The target is a DUF2771 domain-containing protein from Streptomyces sp. AJS327: MRTATAVGAVSLGLLALSACDKPTPVSTVTVGSDSASVEAACYDDGGTVLTLSKSKESQQELRDCLEKDGGKLTASTTDKVRVGVEPGTADSGWLLFVDGAPLEAPTKKSYRSFDAKELLERTDPTSGQSLPKKEATISVVQADGTKIEGVWNVTLKNDDA

The starting design is a 63-residue minibinder: QDLPSDVKFDLLLFILELPAGTFDKPFEEFIKKNNYSKENVLLLRAYAKKRGSRFQRVSGQDQ

Folding the sequences together gives this model.
């Protein structure tokens, strides 16, 4: 009889269980020919994940999102780092974080390019000297005002460090 | 040498709540209002100096 059907049904059952997870929108980071396309570390079906305020609770909620694992890429300080987001993320607005600090004001562009040097170096505020980092985590943070709607993380390893 | 976590969140709130217009005057008021340590003021100004145009919220940001 249909013993082979039982094997196929098990495979379909496993796929069906995986399909019960609703995927998040994807953000893509590209360095040369390498890219990382990642699902959000924090996302609530297009709604508000957290509303940022002076409260320690809201700040801890955002910190928890920013500290979640994400994609990994390697970059040299002479590379361009290209960030692409889905239309919904662009329409709402997003900004890039570098190691938990905002790099710039929010944008509604679906694509931004950054110099890897800017992401992988820090400035000593006393001497003004640029110092390399061994790595930096960049984050796409989708925000509408203070309403944070999603966080995507990618860690860049510094090939020059 | 990196911004403390609470200062990073204060900066983020400032950026997210910044109305359209210039950055420099509101940023100096933000620093003055929060009464940060001299070290933190240096760090904040270093970030702003390096990224000044990137923090502006003007109509041209979509270009």
């Amino acid at each position: 009889m249909r013993t082979a059907t039982a094997v196929g049904a098990v495979s379909l059952g496993l796929l069906a269980l995986s399909a019960c997870d609703k995927p998040t929108p994807v953000s893509t980071v590209t360095v040369g020919s390498d890219s990382a396309s990642v699902e959000a570390a924090c996302y609530d079906d297009g709604g508000t994940v957290l509303t940022l305020s002076k409260s320690k609770e809201s700040q801890q909620e955002l910190r928890d999102c920013l500290e979640k694992d994400g994609g990994k890429l390697t970059a040299s300080t002479t590379d361009k780092v290209r960030v692409g987001v889905e239309p919904g993320t662009a329409d709402s607005g997003w900004l890039l974080f570098v190691d938990g600090a905002p790099l710039e004001a929010p944008t509604k562009k679906s694509y931004r390019s950054f110099d890897a040097k800017e992401l992988l170096e820090r400035t000593d505020p006393t001497s003004g000297q640029s110092l390399p980092k061994k790595e930096a985590t960049i984050s796409v943070v989708q925000a509408d005002g203070t309403k944070i709607e999603g966080v995507w993380n990618v860690t860049l390893k510094n090939d020059d460090a | 040498q990196d911004l403390p976590s609470d200062v990073k969140f204060d900066l983020l709130l400032f950026i997210l709540e910044l109305p359209a217009g210039t950055f420099d005057k509101p940023f100096e008021e933000f620093i003055k209002k929060n009464n940060y340590s001299k070290e933190n003021v240096l760090l904040l100004r270093a970030y702003a100096k390096k990224r000044g145009s990137r923090f502006q919220r003007v109509s041209g940001q979509d270009q």

The site on the target combines nonpolar side chains (L52, L62, L95, F97), an exposed loop from G100 to P106, and charged residues such as K54, R63, E104 and E118. The binder meets it mainly with its first and third helices and the loop after them. All structures and outcomes here come from a prediction model and are untested by experiment.

Each variant is made from, and compared with, the working design, meaning the best so far. Mutations are always in the binder.

## Variant 1

Could Q to E at position 1 and K to L at position 8 weaken the interaction with the target?

Unlikely; they are predicted to strengthen it. At the N-terminus, E1 replaces a hydrogen bond to target R122 with a salt bridge. In the first helix, L8 gives up lysine's hydrogen bond to the backbone of target D99 but stays against A101, a nonpolar neighbour suited to leucine. Either mutation may be responsible, and both enter the working design.

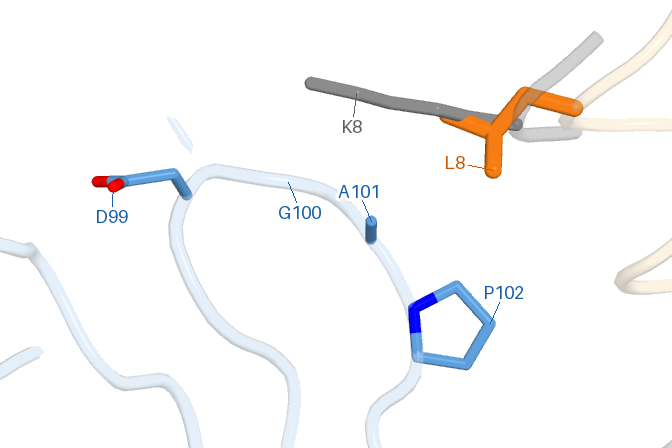
K to L at position 8 beside target D99 and A101, with the old side chain gray, the new one orange and target residues blue. Dashes in these pictures mark polar contacts in a single prediction; the text follows the consensus of the predictions, so the two can differ.

## Variant 2

Might a variant with L to Y at position 8, F to L at position 9, R to K at position 54 and Q to Y at position 63 be expected to bind more poorly?

No; it should bind better. The ring of Y8 spreads across target G100, A101 and P102, where leucine reached only A101. L9 leaves target L52 and R63 but reaches F97, and binder D10 gains a hydrogen bond to target Q59. This added contact may outweigh the losses: binder K54 keeps the salt bridge to target E104 but not E118, and Y63 lets go of target K109. All four mutations are kept.

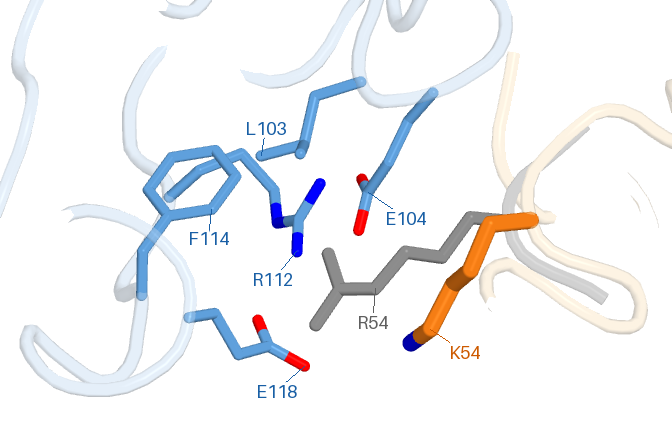
R to K at position 54, near target E104, R112 and E118.

## Variant 3

Would you expect E to R at position 1, Y to F at position 47, R to Y at position 57 and D to Y at position 62 to destabilise the complex?

Yes, it is likely much less stable, and the model cannot place the binder reliably. Phenylalanine lacks the hydroxyl with which Y47, in the third helix, bonds to the backbone of target P102. That is a plausible cause, although R57 also rested against target P106. Binder E1 and D62 made only glancing contact.

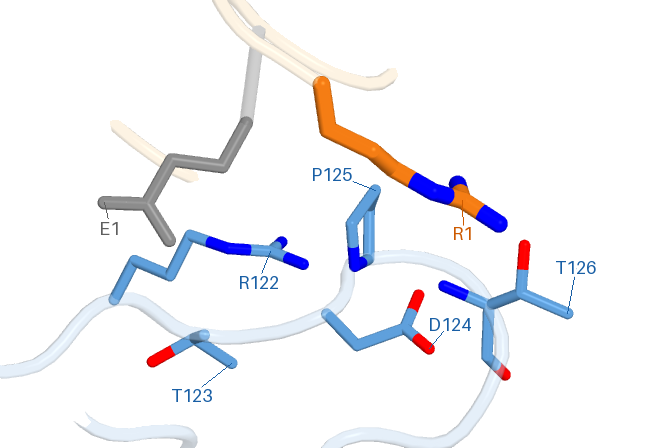
E to R at position 1, laid onto the earlier design's pose near target R122, D124 and P125.

## Variant 4

Could E to Q at position 1, I to L at position 15, D to E at position 24 and L to K at position 42 weaken the interaction?

Unlikely; the prediction is a stronger one. The restored Q1 settles against target P125, which E1 by now only brushed. L15 keeps target P102 but loses A105, and positions 24 and 42 make no lasting target contact before or after. These small differences do not clearly explain the gain. The working design takes all four.

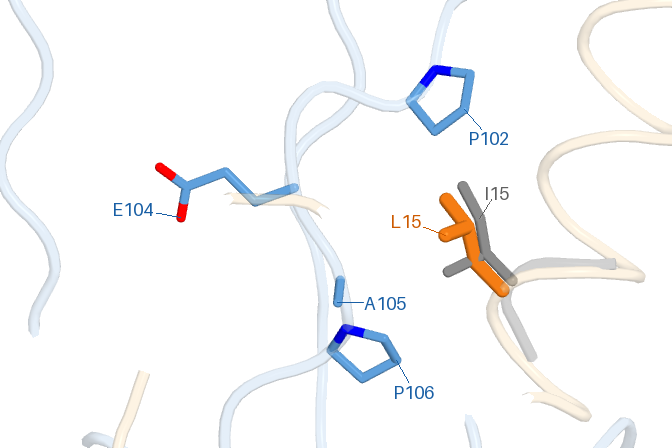
I to L at position 15, beside target P102 and A105.

## Variant 5

Might D to L at position 10 with R to F at position 51 be expected to give poorer binding?

Yes, far poorer binding is expected, with no dependable pose. Binder D10 formed a salt bridge with target K54 and a hydrogen bond with Q59. Binder R51, in the third helix, bonded to the backbone of target L103 and paired with E118. Nonpolar side chains can supply none of these bonds.

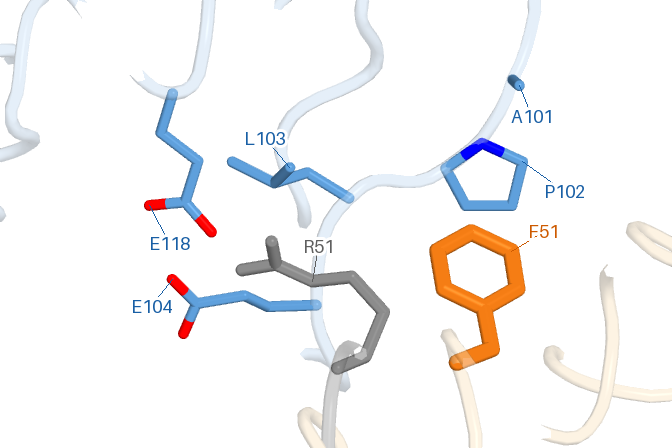
R to F at position 51, near target L103 and E118.

## Variant 6

Would you expect L to A at position 13, L to Y at position 16, Y to F at position 47 and Y to H at position 63 to destabilise the complex?

Yes, it is likely severely destabilised, and its arrangement is uncertain. Alanine is probably too short to cover target L52, S53, K54 and T146 as L13 did. Tyrosine may crowd the place L16 held against target A143 and T146, and the Y47 hydroxyl is again missing. Position 63 was marginal to the interface.

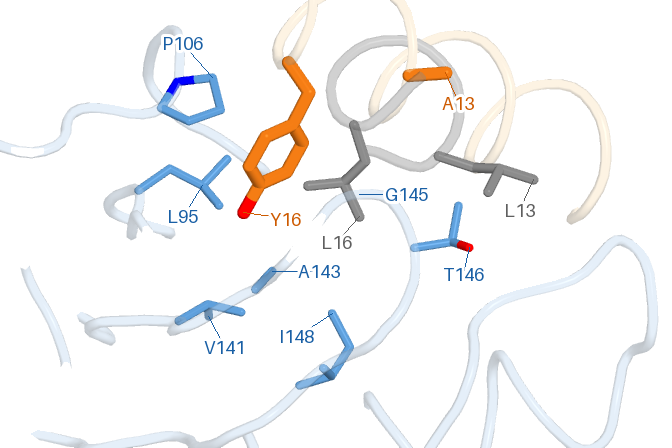
L to Y at position 16 and L to A at position 13, near target L95, A143 and T146.

## Variant 7

Could L to K at position 16 and F to W at position 55 weaken the interaction?

Yes, they likely weaken it greatly, leaving no trustworthy pose. Lysine brings a charge to the largely nonpolar contact with target A143 and T146. Tryptophan may be too bulky where F55, in the binder's trailing loop, lay along target P102, L103 and E104.

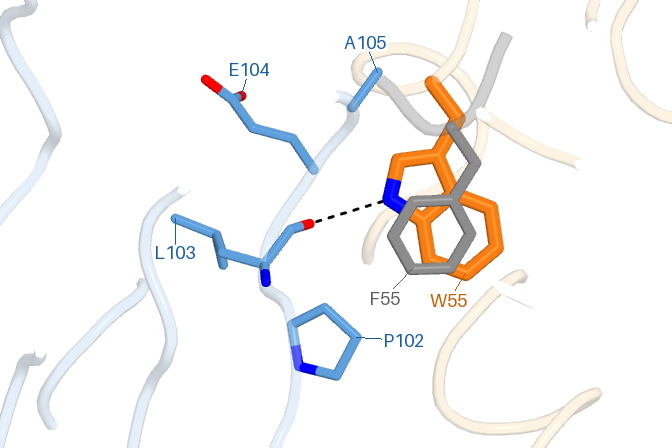
F to W at position 55, beside target P102, L103 and E104.

## Variant 8

Might the variant with L to K at position 15 and Y to W at position 47 be expected to bind more poorly?

Yes, much poorer binding is expected, and no clear pose emerges. Both original residues engaged target P102: L15 through nonpolar contact and Y47 through a hydrogen bond to its backbone. Lysine suits the proline ring less well, and tryptophan probably cannot put a donor where the hydroxyl was.

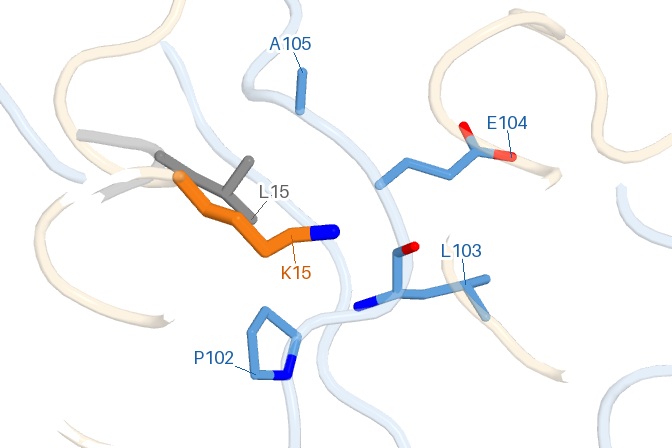
L to K at position 15, next to target P102 and A105.

## Variant 9

Would you expect L to H at position 16 and Y to A at position 47 to destabilise the complex?

Yes, a large loss of stability is predicted, with the binder's placement unresolved. Histidine sets a polar ring where leucine met target A143 and T146. Alanine removes both the bond to target P102 and a ring that may support the binder's own fold.

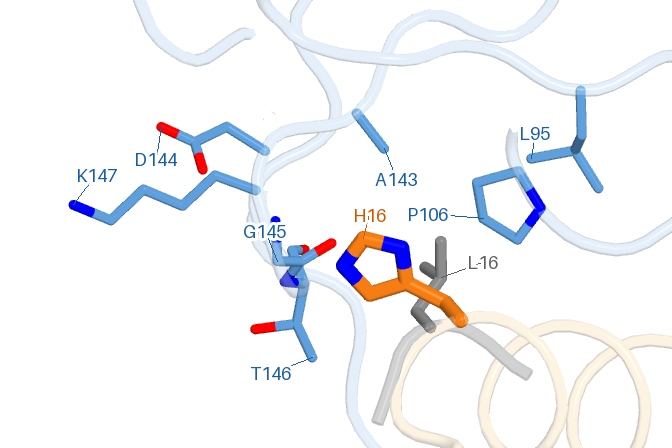
L to H at position 16, laid onto the earlier design's pose near target A143 and T146.

## Variant 10

Could L to Q at position 16 and K to A at position 50 weaken the interaction?

Yes, it is likely far weaker, with no reliable pose. Binder K50 only grazed target T123, so suspicion falls on position 16. Glutamine is near leucine in size but polar, which suggests that the surface around target A143 prefers a hydrophobic partner.

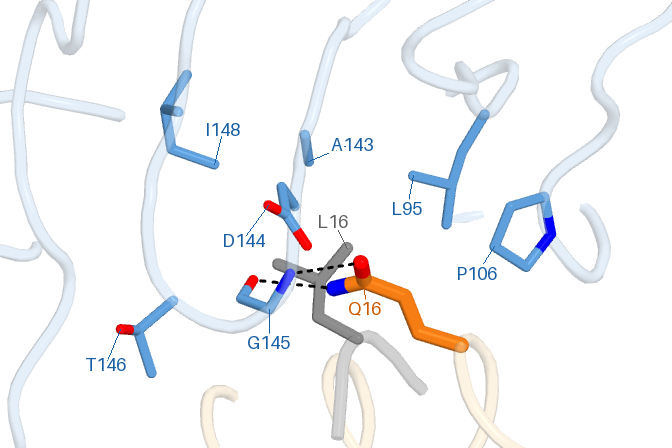
L to Q at position 16, near target L95, A143 and T146.

## Variant 11

Might S to G at position 5 with L to P at position 11 be expected to give poorer binding?

Yes, binding should be far poorer, and the model settles on no pose. Glycine loses serine's hydrogen bond to target R63, and proline replaces a leucine that touched target P102. Both tend to disrupt helices, so the binder's first helix may itself suffer.

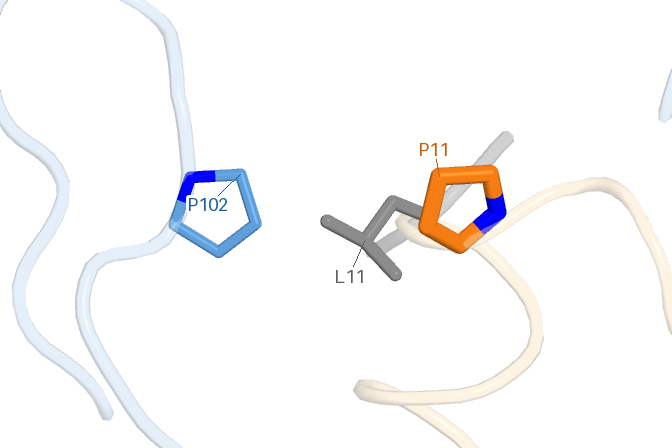
L to P at position 11, beside target P102.

## Variant 12

Would you expect L to M at position 12, L to S at position 13, N to W at position 34 and Y to K at position 63 to destabilise the complex?

Yes, it is likely much less stable. M12 keeps leucine's contacts with target L52, L95 and F97 and adds L62 and V141. However, the small, polar S13 only skims target L52 and T146, and W34, in the second helix, touches target K54 without asparagine's hydrogen bond. Position 63 stays peripheral. The losses may outweigh anything methionine offers.

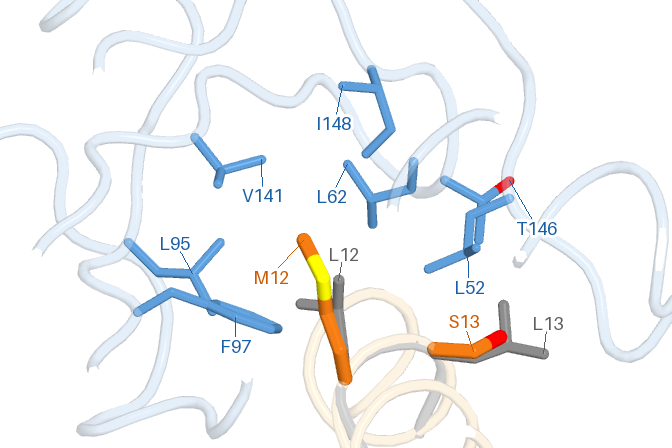
L to M at position 12 and L to S at position 13, near target L52, F97 and T146.

## Variant 13

Could Q to K at position 1 and R to M at position 51 weaken the interaction?

Yes, they likely weaken it sharply. M51 touches target E104 but loses arginine's bonds to L103 and E118, while K1 loosens from target P125. The binder shifts, parting its S5 from target R63 and its L9 from F97. Binder K54 picks up target E118, apparently without making up for R51.

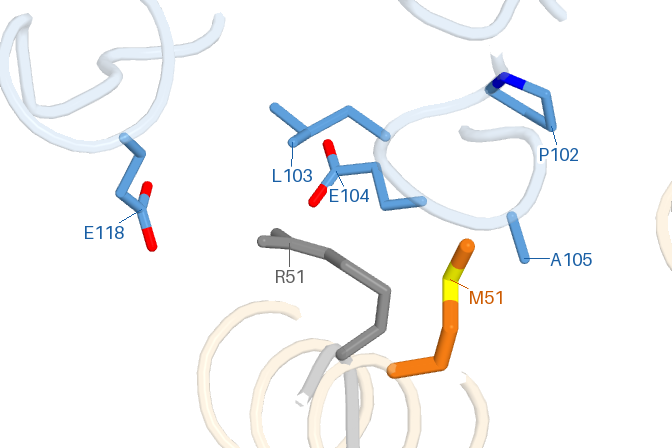
R to M at position 51, near target L103, E104 and E118.

## Variant 14

Might a variant with L to I at position 9, L to K at position 13, Y to F at position 47 and K to S at position 54 be expected to bind more poorly?

Yes, far poorer binding is expected, in a shifted pose. I9 moves from target F97 and R63 toward L52, and K13 retains only target T146. F47 touches target P102 without a hydrogen bond, and S54 loses the salt bridge to target E104. No single loss can take the blame.

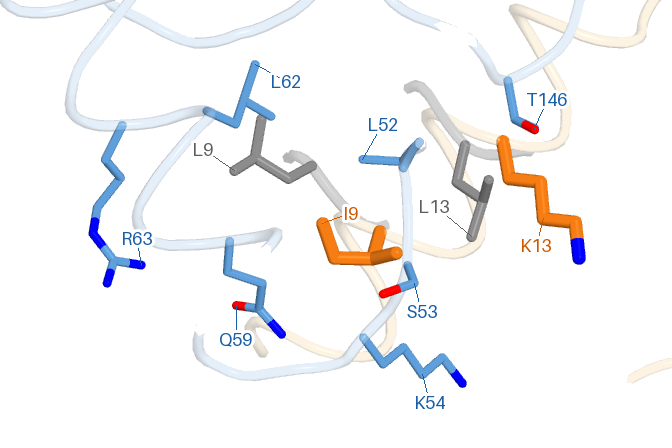
L to I at position 9 and L to K at position 13, near target L52, Q59 and T146.

## Variant 15

Would you expect R to E at position 51 and Y to F at position 63 to destabilise the complex?

Yes, it is likely greatly destabilised, with no convincing pose. Y63 hardly met the target, so the charge reversal is the likelier cause. Glutamate cannot donate arginine's hydrogen bond to target L103 and would repel E118.

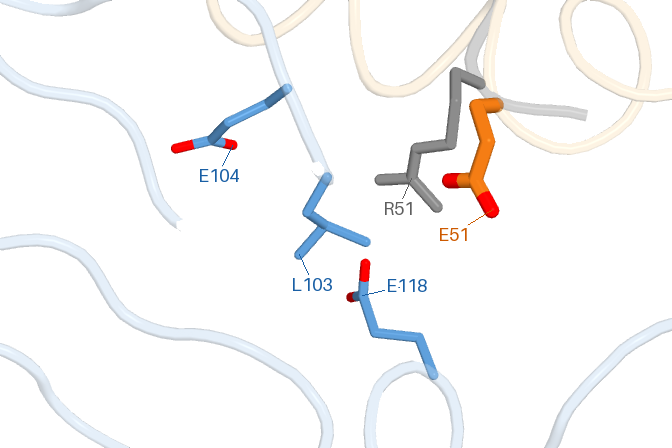
R to E at position 51, near target E104 and E118.

## Variant 16

Could L to Q at position 11, L to F at position 16, K to Q at position 50 and Y to F at position 63 weaken the interaction?

Yes, a far weaker one is predicted, its geometry uncertain. Positions 50 and 63 had little contact to lose. Q11 offers a polar group to target P102, and F16, though hydrophobic, may be the wrong shape for leucine's place against target A143 and T146.

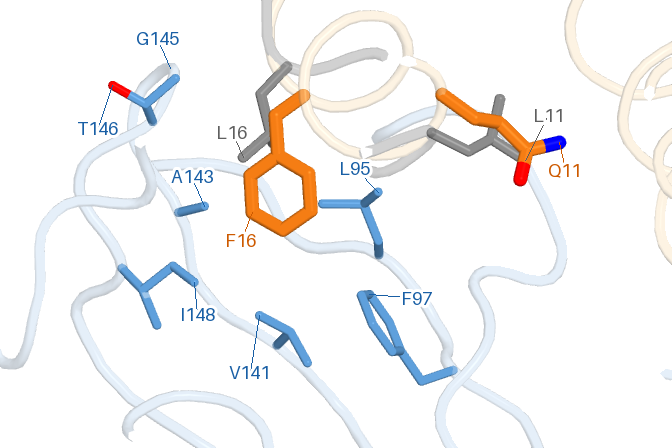
L to F at position 16 and L to Q at position 11, with target L95, F97, A143 and T146.

## Variant 17

Might S to E at position 5 with L to V at position 9 be expected to give poorer binding?

Yes, much poorer binding is expected, even though E5 turns the hydrogen bond with target R63 into a salt bridge. The shorter V9 keeps target Q59 but loses R63 and F97, and binder D10 loses its bond to Q59. An exposed ion pair may be poor compensation for looser packing.

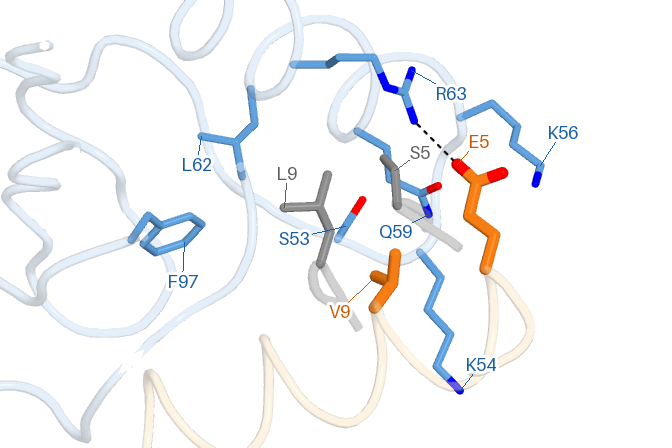
L to V at position 9 and S to E at position 5, near target Q59, R63 and F97.

## Variant 18

Would you expect Y to F at position 8, L to M at position 16, Y to W at position 47 and R to L at position 51 to destabilise the complex?

Yes, it is likely far less stable, and the binder shifts. M16 leaves target A143 but reaches L95, G145 and I148, while F8 loses target G100. W47 and L51 give up the bonds to target P102, L103 and E118, which probably matters more than methionine's extra reach.

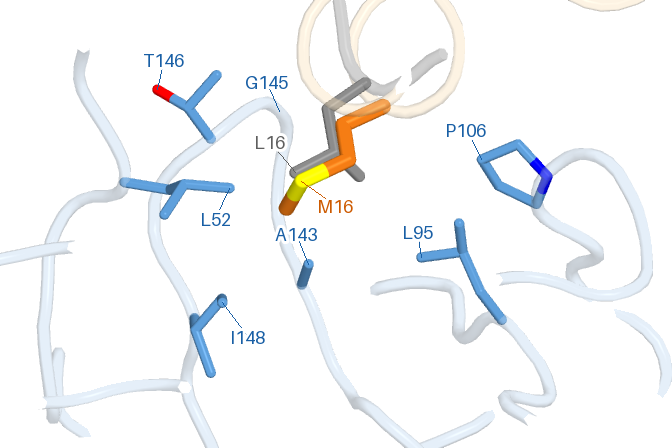
L to M at position 16, among target L95, A143, T146 and I148.

## Variant 19

Could L to F at position 9 and Y to I at position 47 weaken the interaction?

Yes, they likely weaken it a great deal. F9 gains target L52 and L62 but loses F97. I47 makes no sustained target contact, and binder Y8 slips off target G100 and P102. The hold on this target loop seems to suffer, though neither mutation is tested alone.

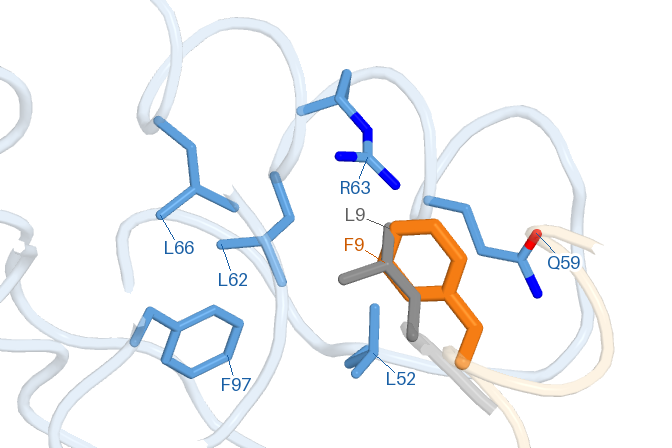
L to F at position 9, near target L52, L62 and F97.

## What the target wants

The best design overall is variant 4, which is predicted to bind far better than the start and has a confidently modelled interface: QDLPSDVYLDLLLFLLELPAGTFEKPFEEFIKKNNYSKENVKLLRAYAKKRGSKFQRVSGQDY

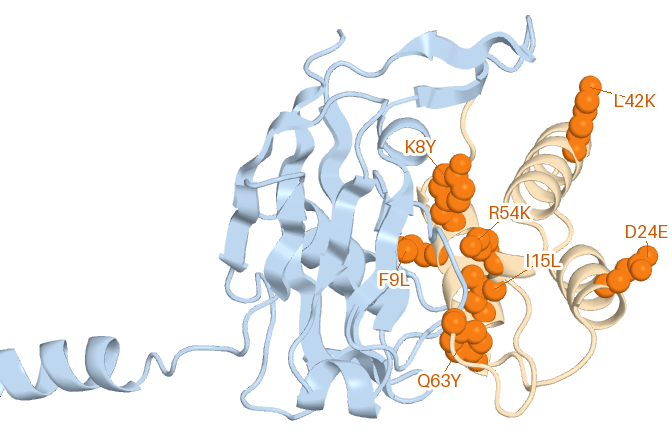
The final complex, with the target pale blue, the binder pale orange and side chains that differ from the start as orange spheres.

Every variant combines mutations, so the preferences at single positions are inferences. The predictions favor a leucine-rich face on the binder's first helix: L9 reaching target F97, L12 against target L52, L95 and F97, L13 over target L52 to K54, and L16 against target A143 and T146. They also favor covering target P102 with the rings of binder Y8 and F55 and the leucines at positions 11 and 15.

Around this core, they favor well-placed polar groups. Binder Y47 donates a hydrogen bond to the backbone of target P102, and binder R51 bonds to the backbone of target L103 while pairing with E118. Binder D10 pairs with target K54, and binder K54 with target E104.

The changes to avoid are replacements of binder Y47, R51 or L16, since every variant carrying one is predicted to bind far worse. The predictions also argue against small or polar residues on the leucine face, helix breakers within the first helix, and trading close packing for an extra surface salt bridge.